# Mutating a nanobody against the transcriptional activator HxlR

The target is the HTH-type transcriptional activator HxlR from Bacteroidota.

Target sequence: MRKESSANLENETILRDYCQAMKTLQLFSGRWKISILFAIYSSVKTYTELKSLLPNVSDRMLAKQLNELITDRLLEKEKTKTTSSYRLTSRGRNICKLLELLRTFEDEKS

Starting nanobody (both chains are numbered sequentially): EVQLQASGGGLVQAGGSLRLSCAASRSISGIRASGWYRQAPGKQRELVASIFELGSTIYPDSVKGRFAISRDNAENTVYLQMNSLKPEDTAVYYCNTVTEGQREFWGQGTQVTVSS

The two are predicted to dock like this:
Amino acid sequence: MRKESSANLENETILRDYCQAMKTLQLFSGRWKISILFAIYSSVKTYTELKSLLPNVSDRMLAKQLNELITDRLLEKEKTKTTSSYRLTSRGRNICKLLELLRTFEDEKS
Amino acid sequence: EVQLQASGGGLVQAGGSLRLSCAASRSISGIRASGWYRQAPGKQRELVASIFELGSTIYPDSVKGRFAISRDNAENTVYLQMNSLKPEDTAVYYCNTVTEGQREFWGQGTQVTVSS
């Protein structure tokens, strides 16, 4: 493996470590994550309910996005005998409040 | 004890409209979201519309542009305006309200039947 730009890699790492806003933005960077978060913000959701809201997402991609949100501690999974439900952590709810403010900022000009 | 009453369902021809109402028996403090869900026979209940504390809304693609959720300023009633109805919209429609503490209140269902 060549070192394609180790100084550039170090600079990017340092910048990310110092910029907490960038870390927050990365928590919901991804094609589906904002939609998933808002859906669960409205109420606890099962996997099937989320799939119906996102008809173009594959099962593999939806599972990947949900696992990433759980790893980032924005969601938690609750199992039943036959289904899994997803609810927001307090960290996830705080992110959703920020996202709602962003949406209403856009809507204020309409 | 809060009760949610969903009403306004009925039989309508395809292309028609209905307006559903969800009235709370008393005001609810700390509302995070209110919403409408539907369940057709043999299917899972699915989200149809949500309105959040600051007034933003979400809709699945299957109803976007046809359905509109709104909220009375008195905070006791949430509406779902359903336009351009299709037979696949036939379902029992339920409303809910979710608080900041994640407590959920659900109404009884109201049947919507769309004939071709």
């Amino acid at each position: 493996m060549r070192k394609e730009s180790s100084a550039n890699l170090e600079n990017e790492t340092i910048l990310r470590d110092y910029c907490q806003a960038m870390k927050t933005l990365q928590l919901f960077s991804g094609r589906w994550k904002i939609s998933i978060l808002f859906a669960i913000y409205s109420s606890v959701k099962t996997y099937t309910e989320l799939k119906s809201l996102l008809p173009n997402v594959s099962d593999r991609m939806l599972a990947k996005q949900l696992n990433e949100l759980i790893t980032d501690r924005l969601l938690e999974k609750e199992k039943t005998k036959t289904t899994s439900s997803y609810r927001l952590t307090s960290r996830g709810r705080n992110i959703c409040k920020l996202l709602e403010l962003l949406r209403t900022f856009e809507d204020e000009k309409s | 004890e809060v009760q949610l009453q969903a009403s306004g369902g009925g039989l309508v021809q395809a292309g028609g409209s209905l307006r559903l109402s969800c009235a709370a028996s008393r005001s609810i403090s700390g509302i995070r979201a209110s919403g409408w869900y539907r369940q057709a026979p043999g299917k899972q209940r699915e989200l149809v519309a949500s309105i959040f504390e600051l007034g933003s809304t979400i809709y699945p693609d299957s109803v976007k542009g046809r359905f509109a959720i709104s909220r009375d300023n008195a905070e006791n009633t949430v509406y779902l305006q359903m336009n351009s109805l299709k037979p696949e919209d036939t379902a029992v429609y339920y409303c809910n309200t979710v608080t900041e503490g994640q407590r959920e209140f659900w109404g009884q269902g109201t049947q919507v039947t769309v004939s071709s």

All structures and binding effects here are predictions from evaluating modelled interfaces, not measurements.

## 1. Positions 53 and 54

The first candidate makes two CDR2 mutations, E to Y at position 53 and L to N at position 54. Both original residues hydrogen-bond through their backbones to target E100, and the leucine also packs against target E100 and L101.

It underperforms the starting design in silico, so that design remains the baseline. No reliable pose emerges. Losing the leucine's nonpolar contact is a plausible cause, but the tyrosine could also contribute.

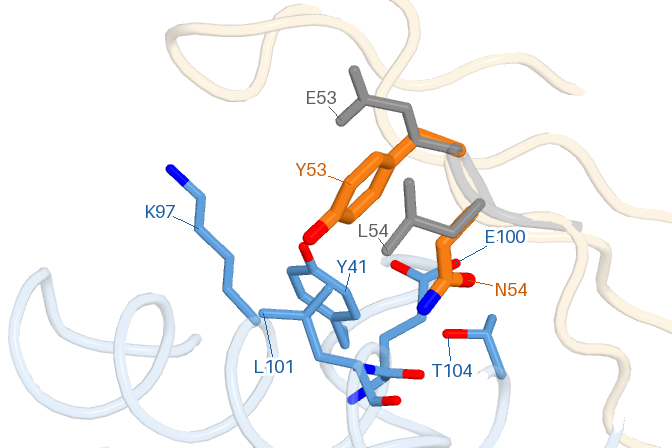
E to Y at 53 and L to N at 54, overlaid on the baseline pose near target K97, E100 and L101, with old side chains gray, new ones orange and target residues blue. Only one of the repeated predictions is pictured each time, with dashes for its possible hydrogen bonds; the discussion ignores those that don't recur across predictions.

## 2. Positions 54 and 58

Next come L to I at position 54 and I to L at position 58. In the baseline, binder L54 rests on target E100 and L101, while binder I58 lies against target F38.

The predicted effect is negative, and the model cannot place the nanobody with confidence. Both swaps preserve size and hydrophobicity and only move a branch point, which suggests that shape matters at one or both sites.

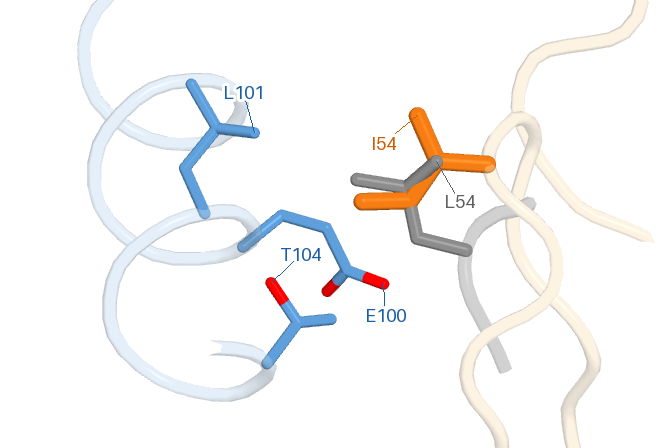
L to I at position 54, with target E100, L101 and T104.

## 3. Position 54

Here L to N at position 54 is tested alone, replacing the leucine that packs on target E100 and L101.

This candidate is inferior by the score and has no dependable pose, so the mutation does harm even without the tyrosine of candidate 1. Asparagine retains the backbone needed for the hydrogen bond, but its polar amide is probably a poor partner for target L101.

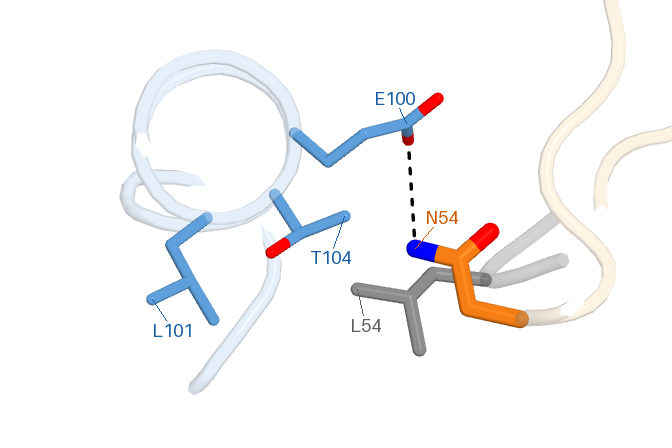
L to N at position 54, beside target E100, L101 and T104.

## 4. Positions 50 and 98

This candidate pairs S to K at position 50 in CDR2 with V to L at position 98 in CDR3. The serine only grazes target S42, and the valine packs against target S43.

The modelled interface deteriorates, leaving no trustworthy pose. Both replacements are larger, so crowding around the two target serines is a reasonable guess, though neither mutation can be singled out.

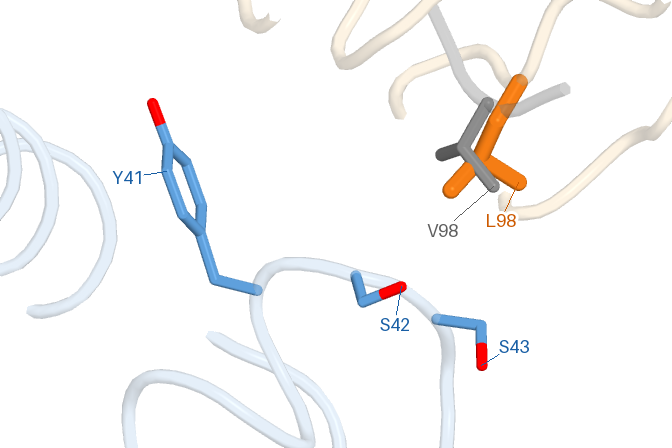
V to L at position 98, with target Y41, S42 and S43.

## 5. Positions 32 and 96

The mutations are R to Y at position 32 in CDR1 and N to G at position 96 in CDR3. The arginine packs on target Y41 and hydrogen-bonds to its backbone, but sits near the like charge of target R93. The asparagine just brushes target S42 and S43.

The candidate is level with the baseline in silico and is not kept. Binder Y32 packs on target Y41 and R93 without the hydrogen bond, and G96 makes no lasting contact. Binder Q102 gains a hydrogen bond to the backbone of target I40 and packing on V44. These gains and losses may simply cancel.

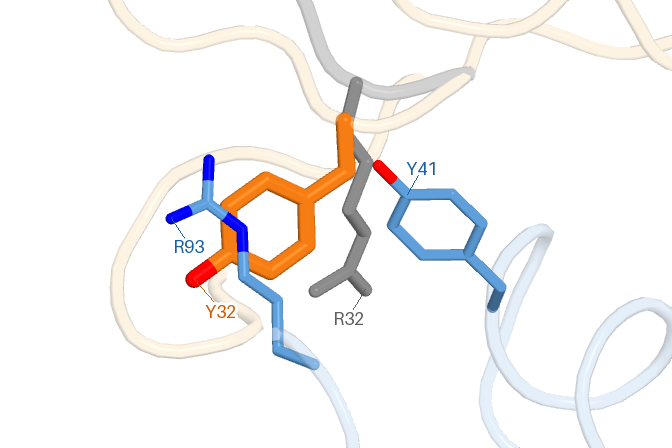
R to Y at position 32, next to target Y41 and R93.

## 6. Positions 32 and 59

Now R to Q at position 32 comes with Y to R at position 59 in CDR2. The old arginine bonds to target Y41 while lying close to R93, and the old tyrosine has no steady contact with the target.

The modelled interface improves, making this the new baseline. Binder Q32 keeps the packing and backbone hydrogen bond with target Y41 and also packs on R93, whereas binder R59 has no consistent partner. Glutamine plausibly removes the repulsion while retaining a hydrogen-bond donor, but the two mutations are not tested separately.

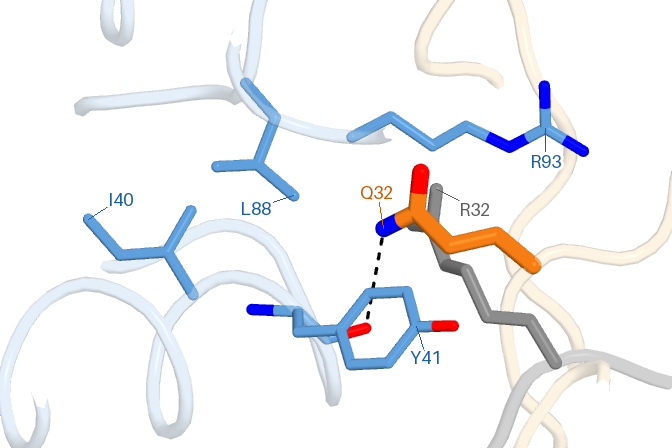
R to Q at position 32, among target I40, Y41, L88 and R93.

## 7. Positions 32 and 33

In CDR1, this candidate makes Q to E at position 32 and A to I at position 33. The glutamine bonds to the backbone of target Y41 and packs on Y41 and R93. The alanine sits against target S42.

The predicted effect is strongly negative, with no convincing pose. Glutamate might seem a natural partner for target R93, but it cannot donate a hydrogen bond to a backbone carbonyl. Isoleucine may also be too bulky beside target S42.

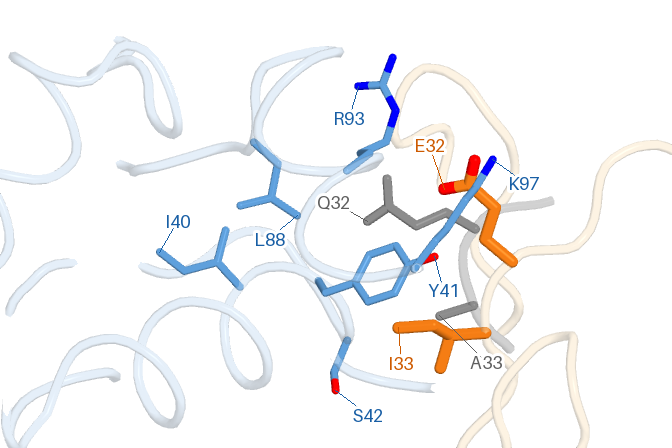
Q to E at 32 and A to I at 33, with target Y41, S42 and R93.

## 8. Positions 96 and 104

Two CDR3 mutations follow, N to H at position 96 and E to F at position 104. The asparagine lightly touches target S42 and S43. The glutamate packs on target S43 and V44 and hydrogen-bonds to the V44 backbone.

By the score this is far inferior, and the pose is uncertain. Phenylalanine has no side-chain hydrogen bonding to offer, and two new rings may crowd this largely polar target loop.

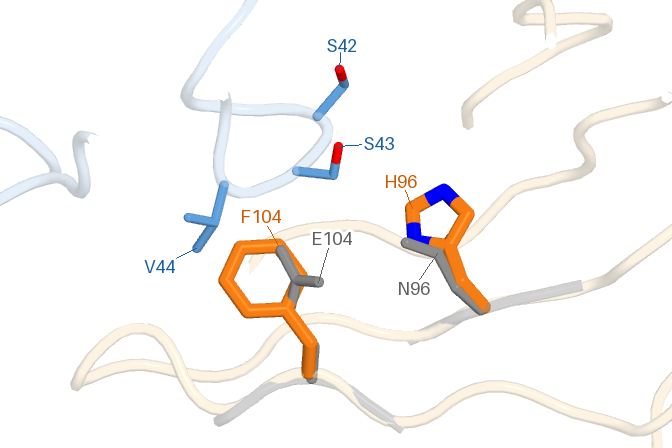
N to H at 96 and E to F at 104, overlaid on the baseline pose beside target S42, S43 and V44.

## 9. Position 52

The single mutation is F to K at position 52. This CDR2 phenylalanine lies between two target helices, touching F38, Y41, S42 and E100.

The candidate underperforms badly in silico, and the model settles on no clear pose. Although target E100 offers an opposite charge, burying a long, charged side chain beside the target's aromatic rings is probably costly.

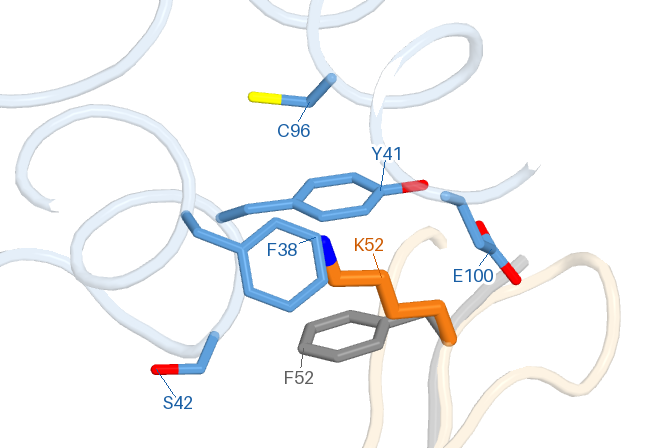
F to K at position 52, overlaid on the baseline pose near target F38, Y41, S42 and E100.

## 10. Position 52

With F to A at position 52, the same ring that contacts target F38, Y41, S42 and E100 is cut back to a methyl group.

This candidate outperforms the baseline in silico and replaces it. Binder A52 packs only on target Y41, but framework Y37 gains hydrogen bonds to target K45 and the S42 backbone, plus packing on S43. Binder A33 loses its contact with target S42, and binder E53 and E100 lose salt bridges to target R93. A small, uncharged residue may let the nanobody seat differently, so the trouble with lysine is unlikely to be just the missing ring.

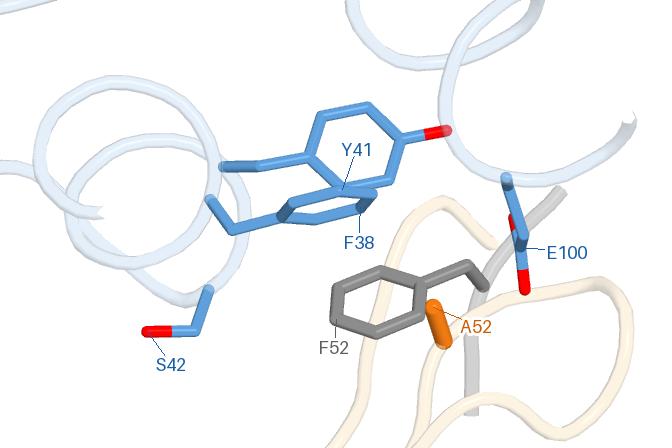
F to A at position 52, with target F38, Y41, S42 and E100.

## 11. Position 101

In CDR3, the mutation is G to D at position 101. The glycine's backbone hydrogen-bonds to target R87.

The predicted effect is about neutral, and the baseline stands. Binder D101 has no stable target contact. Binder E46 and S50 gain hydrogen bonds to target S52 and S42 respectively, and binder L47 packs on target V44. Meanwhile binder Q32 leaves target R93, and binder Y37 loses bonds to target S42 and K45. It looks like an even trade.

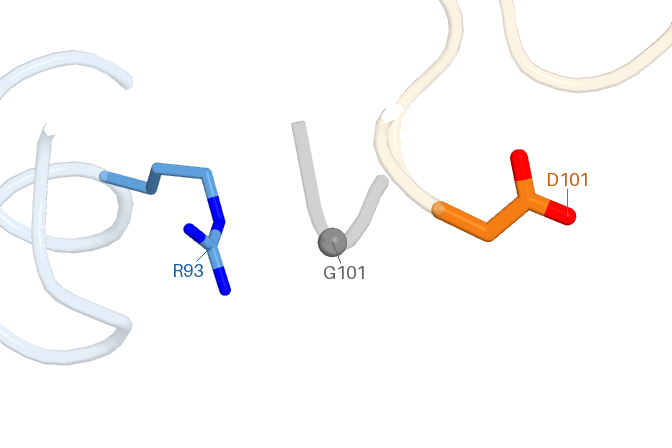
G to D at position 101, near target R93.

## 12. Position 58

This candidate makes I to F at position 58, where the isoleucine packs against target F38.

The modelled interface deteriorates. Rather than stacking on target F38, the new ring only skims target L53, and binder A33 regaining target S42 does not make up for it. Isoleucine's compact, branched shape seems to fit this spot better.

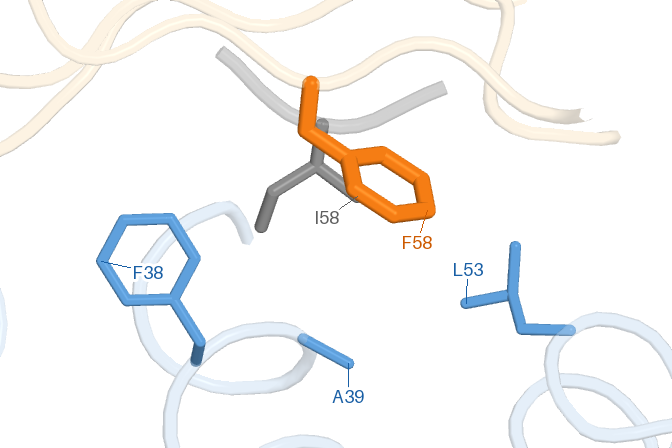
I to F at position 58, with target F38, A39 and L53.

## 13. Position 101

The mutation this time is G to K at position 101, again replacing the glycine whose backbone bonds to target R87.

The result is inferior by the score. Binder K101 finds no steady partner. Binder Q102 gains packing on target R93 but loses its bond to the I40 backbone, and binder Y37 loses contacts with target S42 and S43. Aspartate also gives up the R87 bond and is tolerated, so a positive charge near the target's arginines is the likelier problem.

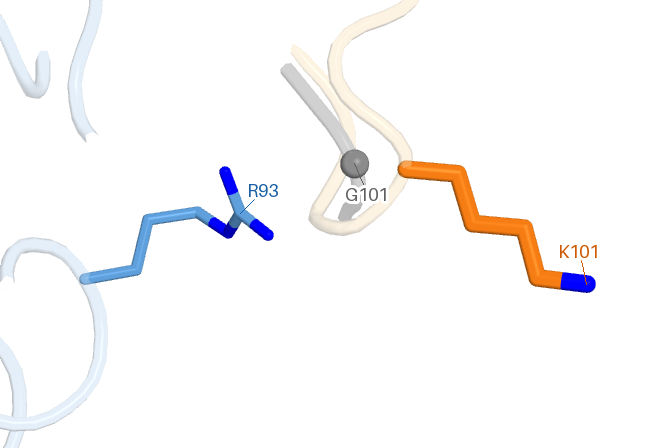
G to K at position 101, near target R93.

## 14. Positions 58 and 101

Here I to D at position 58 is combined with G to R at position 101. The isoleucine rests on target F38, and the glycine backbone bonds to target R87.

The predicted effect is sharply negative, and no credible pose results. Aspartate puts a charge against an aromatic ring, while arginine repeats the positive charge of candidate 13. Either or both could be responsible.

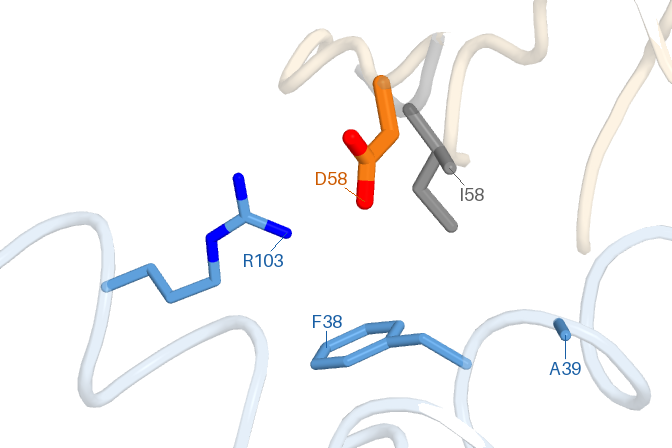
I to D at position 58, overlaid on the baseline pose near target F38, A39 and R103.

## 15. Positions 56 and 101

This candidate makes S to T at position 56 in CDR2 and G to D at position 101. The serine packs on target E100 and R103 and bonds to E100 through its backbone. The glycine provides the bond to target R87.

It is superior by the score and becomes the baseline. Binder T56 keeps the serine's contacts, adds hydrogen bonds to target E100 and R103, and reaches target F38. Binder D101 again has no steady contact. Elsewhere, binder Y37 shifts its bonding from target S42 to the S43 backbone, binder A33 and E46 gain target S42 and S52 respectively, and binder Q32 loses target R93.

Since the aspartate alone is neutral, threonine probably drives the gain, perhaps helped by the pairing. Its extra methyl offers nonpolar contact without sacrificing the hydroxyl.

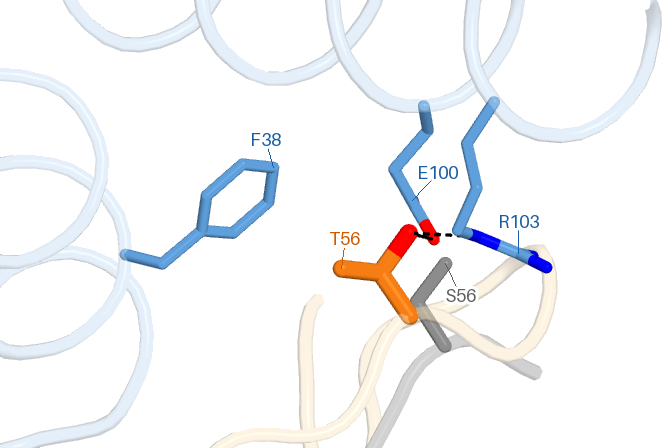
S to T at position 56, among target F38, E100 and R103.

## 16. Positions 53 and 55

The mutations are E to D at position 53 and G to P at position 55. Both existing CDR2 residues hydrogen-bond to target E100 through their backbones.

The modelled interface deteriorates severely, with no well-defined pose. Proline lacks a backbone NH and restricts the loop's shape, making it the natural suspect, although the shorter aspartate is not cleared.

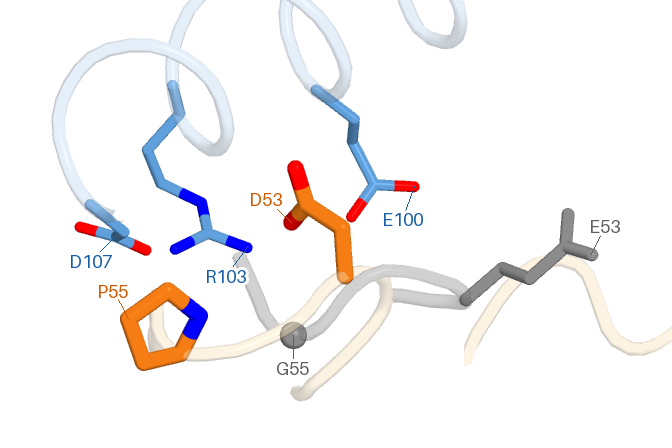
E to D at 53 and G to P at 55, overlaid on the baseline pose by target E100, R103 and D107.

## 17. Positions 53 and 54

This candidate makes E to R at position 53 and L to R at position 54. Both backbones bond to target E100. The leucine's backbone also bonds to target R103, and the residue packs on target E100, L101 and T104.

In silico it underperforms by a wide margin and cannot be placed reliably. Target E100 is flanked by K97 and R103, which may repel the arginines, and the leucine's nonpolar packing is probably lost too.

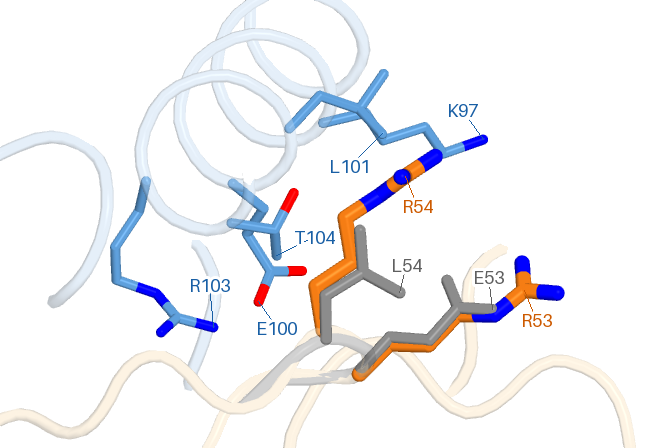
E to R at 53 and L to R at 54, overlaid on the baseline pose near target K97, E100, L101 and R103.

## The best design and what the target wants

Candidate 15 is the best overall. It carries R to Q at 32, F to A at 52, S to T at 56, Y to R at 59 and G to D at 101. It is far superior to the start by the score, though its predicted interface is only moderately confident.

Final sequence: EVQLQASGGGLVQAGGSLRLSCAASRSISGIQASGWYRQAPGKQRELVASIAELGTTIRPDSVKGRFAISRDNAENTVYLQMNSLKPEDTAVYYCNTVTEDQREFWGQGTQVTVSS

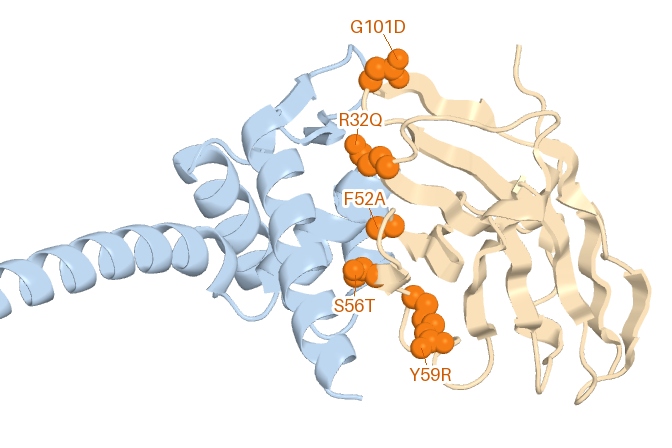
The final complex, with the target pale blue, the nanobody pale orange and the mutated side chains as orange spheres.

The predictions favor a CDR2 loop whose backbone, from position 53 to 56, hydrogen-bonds to target E100. They favor leucine at 54 against target L101 and T104, threonine at 56 between target F38, E100 and R103, and isoleucine at 58 on target F38 and A39. At 52, beside target Y41, alanine is preferred to both phenylalanine and lysine.

Around that core, the best model has a neutral hydrogen-bond donor at 32 for the target Y41 backbone. Binder Y37, S50 and N96 bond to target S42 or S43, and framework L47 covers target V44 and L53. Acidic binder residues E100 and E104 form salt bridges with target K97 and K45 respectively.

The predictions argue against lysine at 52 or 101, asparagine at 54 and phenylalanine at 58. With less certainty, because these mutations come in pairs, they also discourage proline at 55, arginines at 53 and 54, a charge at 58, and extra bulk facing target S42 to V44.